Mutations in a nanobody against the ribosomal protein bS6

Our target is small ribosomal subunit protein bS6, from Chloroflexota: MRNYELTVIVSPEVEEEALEGAIDKVKQFVAAGGGQVTNVDIWGRRRLAYPIRKHLEGYYAVIQAQISQEALPELERNLKLSEDVIRYLLVRLDA

The starting binder is a nanobody, with residues counted straight along the chain: QVQLQESGGGLVQAGGSLRLSCTYSGQGFEIIVLGWFRQAPGKERETVATINLITGSTQYADAVKGRFTISRDNAKDTVYLEMNSLKPEDTAVYYCASRGWDIDGKSQPNWGQGTQVTVSS

In silico complex, binder last:
């Protein structure tokens, strides 16, 4: 297990009342590989640095978690296939 | 493309202090995380400290907790590493690095050229 920080942008097409559900699915992707989410910080709607698919805003969330190296490929596969997640960045915090 | 410029390295006696600066810029790339990394001769590069630019959240390697502080000045597009109570073991080349996305969603690390920190006994 290593410490990771997962930053996601959720599509602005997701209704605000559905945002927590979209984030919960991301947490479930982590948990499915035996990972443990240790913190979630939802920043809400935020202006993007540049347009993504003509959207000027998106929902940013930052998730801290312990994830095994063996679980990373499946986690990234699920994130790439998600309709709600338009960007993700997975950063290993401990080296 | 992201451009990172480190400064502030130098020679200092044990117990001393230094502040490193990393000024960042770039077009078509969103920087999400900035960090300081170091590499001593004969050793692998290791993480020193990181800051998430969305939340301001920071993380530190155990070896530097309580002695080093990462911070940012958004007005100057600059991240700092305040290094206090320096030890000879802190001697290394210190690198600023960024993680984020380009316009196509590609995430490649970007590295500065490094700044030498030497702590004499």
């Amino acid at each position: 297990m290593r410490n990771y920080e997962l930053t996601v942008i959720v599509s602005p097409e997701v209704e605000e009342e559905a945002l927590e559900g979209a984030i919960d699915k991301v947490k479930q992707f982590v948990a499915a590989g035996g990972g443990q989410v240790t913190n979630v910080d939802i920043w809400g709607r935020r202006r993007l640095a540049y347009p993504i698919r003509k959207h000027l805003e998106g929902y940013y969330a930052v998730i801290q978690a312990q994830i095994s190296q063996e679980a990373l490929p499946e986690l990234e596969r699920n994130l790439k296939l998600s309709e709600d997640v338009i960007r993700y960045l997975l950063v290993r915090l401990d080296a | 493309q992201v451009q990172l410029q480190e400064s502030g390295g130098g020679l200092v006696q044990a117990g001393g202090s230094l502040r490193l600066s990393c000024t960042y810029s770039g077009q078509g790339f969103e920087i999400i995380v900035l960090g300081w990394f170091r590499q001593a001769p004969g050793k692998e590069r290791e993480t020193v400290a990181t800051i998430n630019l969305i939340t301001g959240s920071t993380q530190y390697a155990d070896a530097v907790k309580g002695r080093f502080t990462i911070s940012r000045d958004n007005a100057k597009d600059t991240v700092y590493l305040e290094m206090n109570s320096l030890k000879p073991e802190d001697t290394a080349v210190y690198y600023c690095a960024s993680r984020g996305w380009d316009i196509d969603g590609k995430s490649q690390p970007n590295w500065g050229q490094g700044t030498q920190v030497t702590v004499s006994s």

Everything said here about structure and binding comes from computation, not from experiment.

Trial 1. We begin with a pair of mutations in CDR2 of the binder, N52V and I54L. Once both are introduced, the interaction between this binder and the target is predicted to weaken greatly. In the starting model, the binder's N52 hydrogen-bonds to the target's E5 and T7, while its I54 sits against the target's W43, R46 and Y60. The model can't place either new side chain reliably, so there are no new contacts to compare. A plausible factor is that valine's side chain can't hydrogen-bond, which would leave polar E5 and T7 without their partner. The mutations come together, though, so the share owed to I54L is unknown. The starting design remains the current lead.

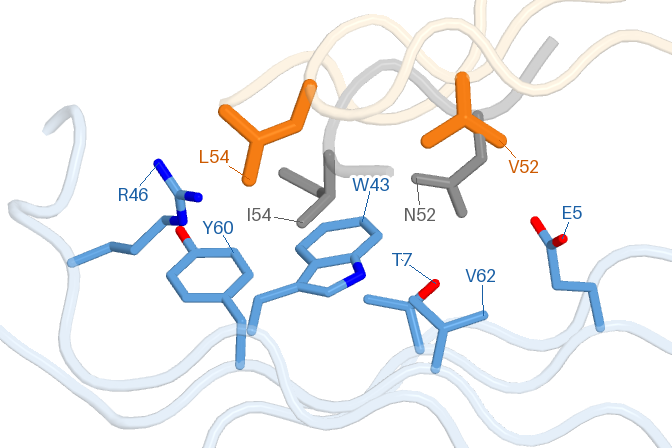
N52V and I54L near the target's E5, T7, W43, R46, Y60 and V62, with old side chains in gray, new ones in orange and target residues in blue. These views use one predicted model apiece and draw its polar contacts as dashes; the text counts only contacts that most of the models share.

Trial 2. Next is V33S, in CDR1 of the binder. Entry V33S, predicted effect: about neutral for binding. In the current lead, V33 makes only slight contact with the target's E5, L89 and V91. The serine keeps a faint touch on V91 and loses the other two. Little contact is at stake either way, which probably explains the small effect. The mutation is not carried forward, and V33 stays.

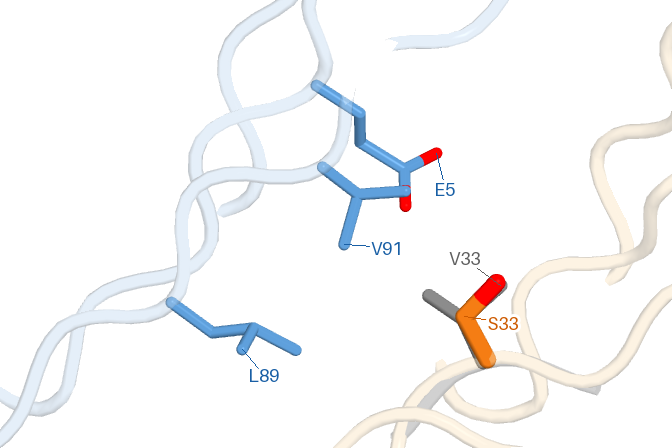
V33S in the binder, with the target's E5, L89 and V91.

Trial 3. Now I103L, in CDR3. Relative to the current lead, binding is predicted to persist about unchanged. Both the old isoleucine and the new leucine rest against the target's Y50, and in both models the backbone at binder position 103 hydrogen-bonds to the target's R87. Elsewhere, the binder's T47 gains a hydrogen bond to the backbone of the target's A95, with no clear benefit overall. The two side chains are similar in size and equally greasy, so a near-tie seems reasonable. I103 stays in the lead.

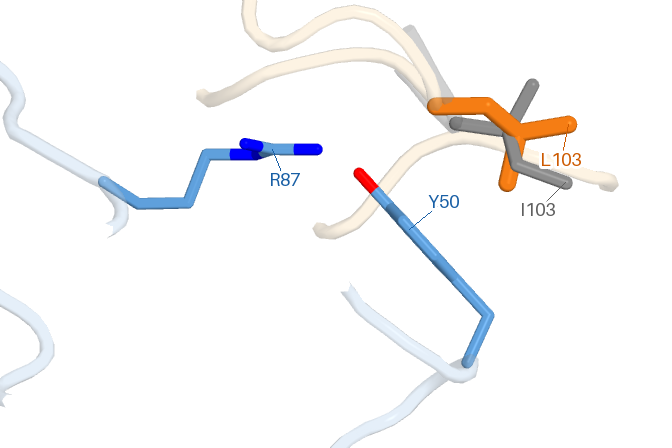
I103L in the binder, with the target's Y50 and R87.

Trial 4. This trial takes Q59N, at the end of CDR2. The mutation, a shortening of one amide side chain to another, is predicted to strengthen binding to the target. The original Q59 lies against the target's L93. N59 keeps that contact, and its side chain adds a hydrogen bond to the backbone of L93. The likely reading is that the shorter amide suits this spot by combining packing with a polar contact. Q59N is carried forward, and the design containing it becomes the current lead.

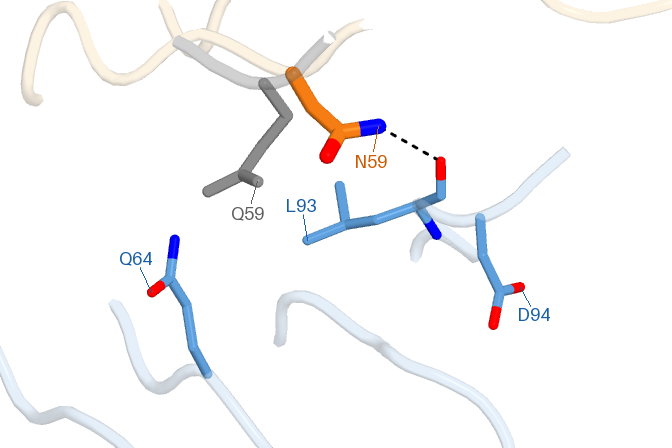
Q59N in the binder, with the target's Q64, L93 and D94.

Trial 5. Two CDR3 mutations arrive together, D102W and S107R. Judged against the current lead, the double variant's predicted hold on the target is far looser. Beforehand, the side chains do little: D102 grazes the target's R87, and S107 grazes L89. Neither replacement is placed reliably in the new model, so the contacts don't explain the result. Both new side chains are much larger than the old ones, and crowding is one possible cause. Which of the two does the damage can't be told from this pair. Neither is kept.

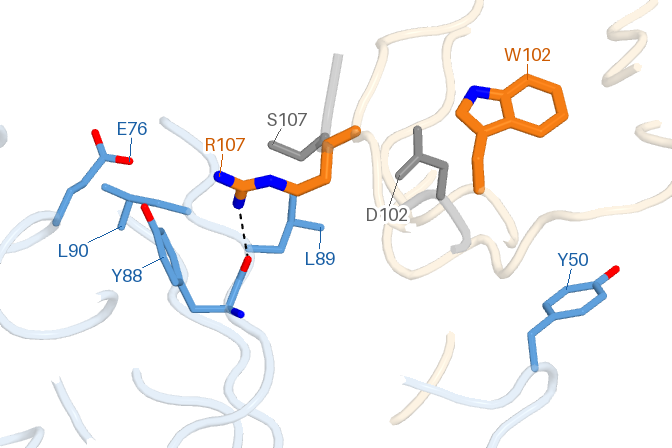
D102W and S107R in the binder, with the target's Y50, E76, Y88, L89 and L90.

Trial 6. Back to CDR2 for another pair, N52M and T55V. Adding them to the binder should, by prediction, make binding much weaker. In the current lead, N52 holds its hydrogen bonds to the target's E5 and T7, and T55 packs against D41, W43 and V62. Again the new side chains have no dependable placement. Both mutations remove polar groups facing a partly polar patch, which may be the problem. Position 52 has now lost its asparagine in two poor designs, but each time alongside a second mutation, so the suspicion falls short of proof. The lead keeps N52 and T55.

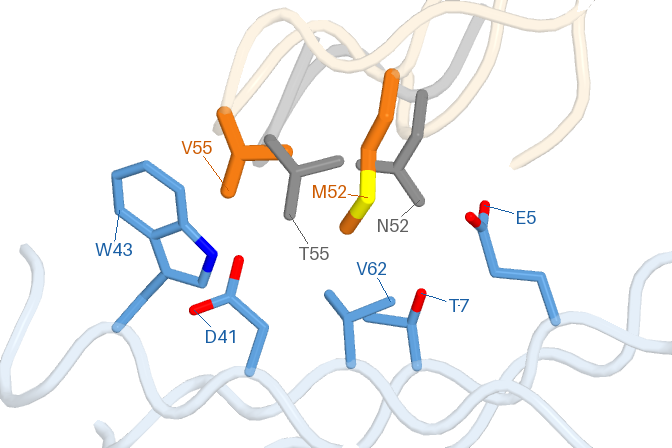
N52M and T55V in the binder, with the target's E5, T7, D41, W43 and V62.

Trial 7. The mutation is R99F, in CDR3. Once it is introduced, the interaction between this binder and the target is predicted to strengthen. Arginine and phenylalanine both pack against the target's L89 and V91, so the list of direct partners doesn't change. What does change is the character of the side chain: an uncharged aromatic ring probably suits these two greasy residues better than a charged arginine. Nearby, the binder's V33 now packs properly on V91 as well. R99F is carried forward alongside Q59N in the new current lead.

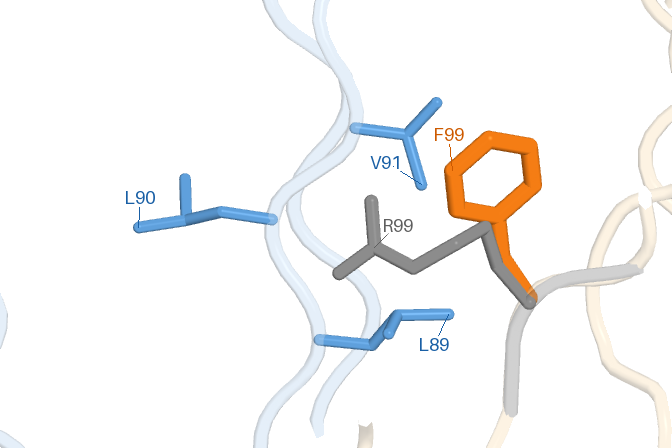
R99F in the binder, with the target's L89, L90 and V91.

Trial 8. We turn to E30L, in CDR1. Entry E30L, predicted effect: strongly unfavorable for binding. In the current lead, E30 packs against the target's A49 and Y60 and hydrogen-bonds to Y60. The leucine gives all of that up and settles instead against L48, Y50 and L56. Other binder residues pick up contacts too: T47 with the backbone of the target's R92, W101 with L56, and I103 with K54. Meanwhile T55 loses its contact with D41. So there are plenty of new contacts, yet a much poorer prediction. Leucine can't replace the glutamate's hydrogen bond, and that is a likely part of the cost. E30 stays.

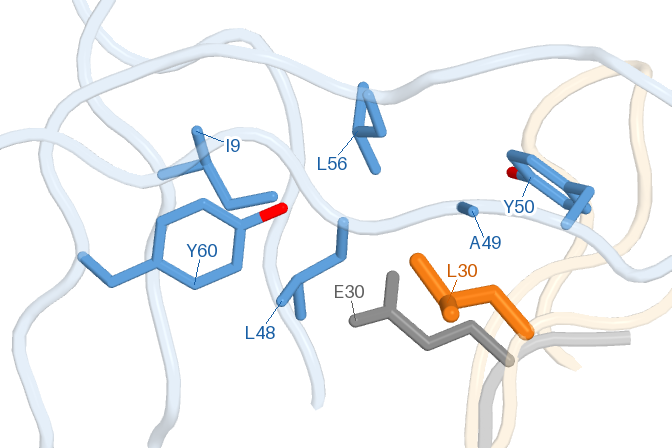
E30L in the binder, with the target's I9, L48, A49, Y50, L56 and Y60.

Trial 9. Same position, different side chain: E30Y. Relative to the current lead, binding is predicted to deteriorate severely. Tyrosine, like leucine, leaves the target's A49 and Y60 and packs on L48 and Y50, and again the binder's T55 loses D41. Tyrosine is able to hydrogen-bond, but the model shows no such bond to Y60 here. Polarity alone, then, doesn't seem to be enough; the bulky ring may simply not fit where the glutamate sits. E30 stays once more.

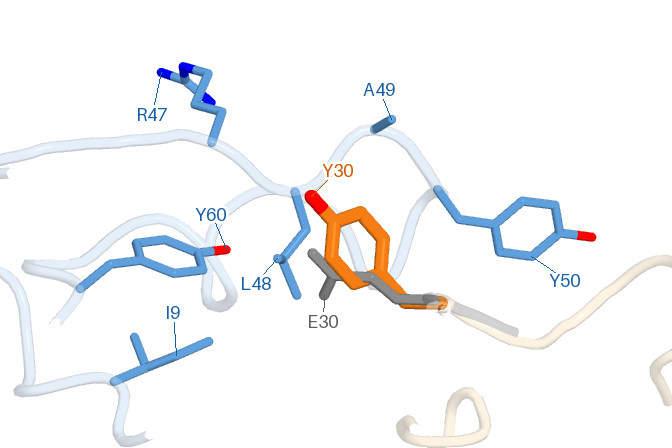
E30Y in the binder, with the target's I9, R47, L48, A49, Y50 and Y60.

Trial 10. I54Y, in the middle of CDR2. This mutation, which swaps a branched aliphatic side chain for an aromatic one, is predicted to weaken binding to the target greatly. I54 in the current lead packs on the target's W43, Y60 and V62. Y54 keeps W43 and Y60 but loses V62. Its neighbors suffer as well: the binder's E30 no longer packs on Y60, and N52 loses both its hydrogen bond to T7 and its packing on V62. The larger ring probably pushes this well-filled region apart. I54 remains in the lead.

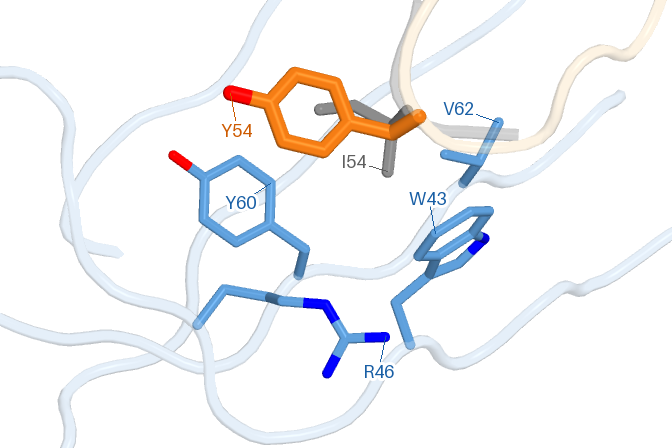
I54Y in the binder, with the target's W43, R46, Y60 and V62.

Trial 11. F99V revisits the CDR3 position that changed in trial 7. Judged against the current lead, the F99V variant's predicted hold on the target is far looser. F99 spans the target's L89 and V91, whereas V99 reaches only L89. The binder's N52 also loses its packing on V62. Valine is greasy enough but small, so size appears to matter here along with hydrophobicity. F99 stays.

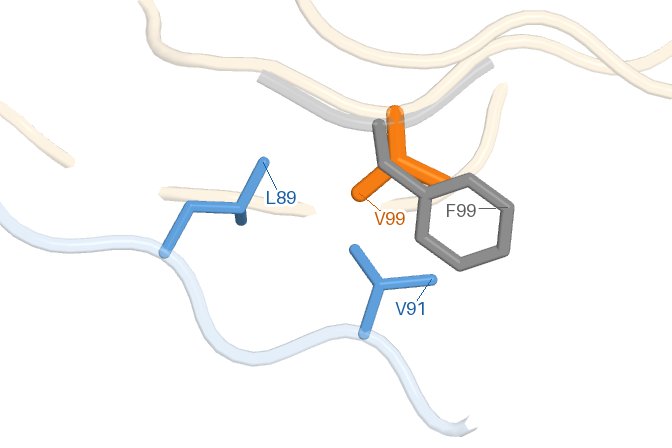
F99V in the binder, with the target's L89 and V91.

Trial 12. A pair again, this time T55N in CDR2 and I103T in CDR3. Adding both to the binder should, by prediction, make binding tighter. T55 packs on the target's D41, W43 and V62. N55 still packs on W43 and V62, and now hydrogen-bonds to D41. At position 103, isoleucine and threonine both pack on the target's Y50. The new bond to the acidic D41 is the more visible gain, so it is tempting to credit T55N, but the pair was not split and the credit stays shared. Both mutations are carried forward into the new current lead.

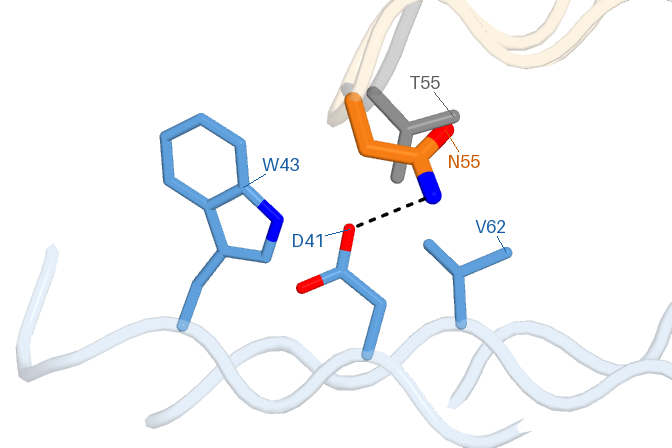
T55N in the binder, with the target's D41, W43 and V62.

Trial 13. I32Y, in CDR1. Once it is introduced, the interaction between this binder and the target is predicted to weaken greatly. I32 packs on the target's T7 and L89. Y32 abandons both, and instead packs on and hydrogen-bonds to Y60. That appears to disturb the binder's E30, which trades its hydrogen bond to Y60 for one to the backbone of A49. S57 loses its hydrogen bond to Q64, while T47 and T50 gain packing on D94 and L93. The tyrosine is probably too large for the isoleucine's place. I32 stays.

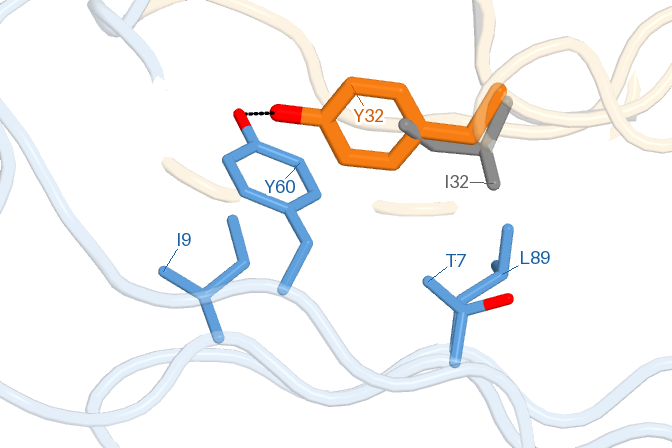
I32Y in the binder, with the target's T7, I9, Y60 and L89.

Trial 14. Two CDR2 mutations, I54D and S57R. Entry I54D with S57R, predicted effect: strongly unfavorable for binding. In the current lead, I54 packs on the target's W43, Y60 and V62, and its backbone hydrogen-bonds to R46. D54 forms a salt bridge with R46 but keeps only Y60 among the packing partners. R57 retains the serine's hydrogen bond to Q64 and also packs on it. A likely reading is that one salt bridge doesn't repay the lost greasy contact with W43 and V62, though the part played by S57R remains open. Neither mutation is kept.

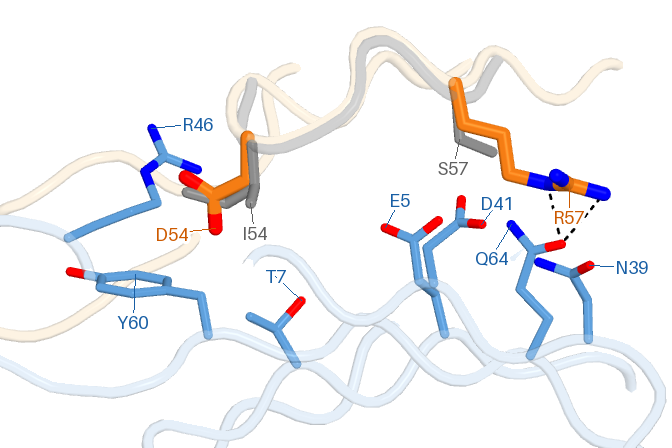
I54D and S57R in the binder, with the target's E5, T7, N39, D41, R46, Y60 and Q64.

Trial 15. Another pair, I54V in CDR2 and T103I in CDR3, the second restoring the starting residue. Relative to the current lead, binding is predicted to persist about unchanged. V54 keeps the packing on the target's W43, Y60 and V62, and the backbone hydrogen bond to R46. I103 packs on Y50, just as T103 does. Valine is only slightly smaller than isoleucine and just as greasy, which fits the result, although two opposing effects could also cancel. The lead keeps I54 and T103.

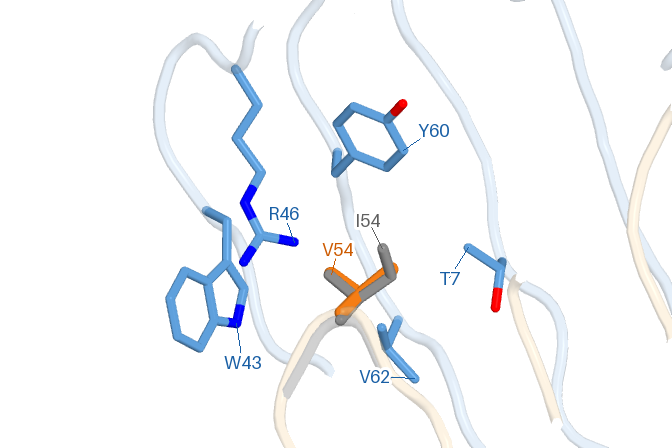
I54V in the binder, with the target's T7, W43, R46, Y60 and V62.

Trial 16. I32A, back in CDR1. This trimming of the side chain is predicted to weaken binding to the target, plainly but not drastically. I32 packs on the target's T7 and L89; A32 merely grazes L89. The binder's S57 also loses its hydrogen bond to Q64. Two gains appear, E46 packing on A95 and T47 hydrogen-bonding to the backbone of R92, but they don't make up the difference. Alanine is probably too small to fill the space. I32 stays.

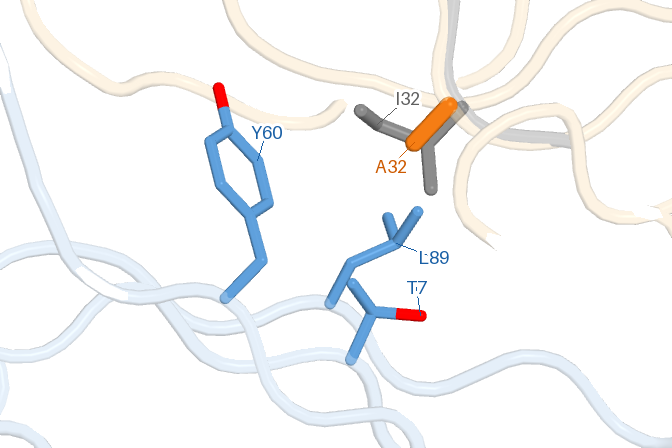
I32A in the binder, with the target's T7, Y60 and L89.

The overall best is therefore the lead from trial 12, which carries Q59N, R99F, T55N and I103T and is predicted to bind far better than the starting design: QVQLQESGGGLVQAGGSLRLSCTYSGQGFEIIVLGWFRQAPGKERETVATINLINGSTNYADAVKGRFTISRDNAKDTVYLEMNSLKPEDTAVYYCASFGWDTDGKSQPNWGQGTQVTVSS

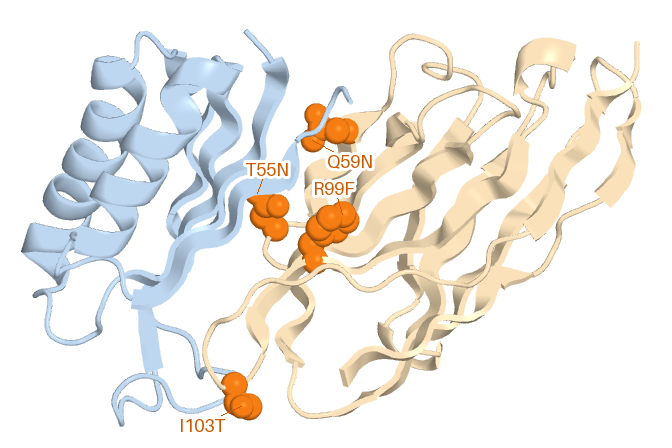
The whole final complex, with the target in pale blue, the binder in pale orange, and the side chains that differ from the start as orange spheres.

So what does this target want from a binder? The predictions favor a greasy core with polar contacts around it. At position 99, a large aromatic side chain is favored against the target's L89 and V91; arginine and valine both fare worse. Position 32 wants a mid-sized aliphatic, since alanine loses contact and tyrosine goes elsewhere. Position 54 also favors a branched aliphatic against W43, Y60 and V62: valine looks tolerable, tyrosine does not, and aspartate fails in a pair.

Among the polar positions, glutamate at 30 is favored for its contacts with Y60 and A49, and neither leucine nor tyrosine replaces it. Asparagine at 52, facing E5 and T7, looks worth keeping, though it was only ever changed alongside something else. Asparagine at 55, near D41, looks helpful with the same caution. At 59, asparagine is favored over glutamine beside L93, although the final model lists only the packing and not the extra hydrogen bond. Positions 33 and 103 appear forgiving of the modest changes tried. The things to avoid are oversized side chains in filled spots, undersized ones against L89 and V91, and giving up an established polar contact in the hope that new greasy ones will pay for it.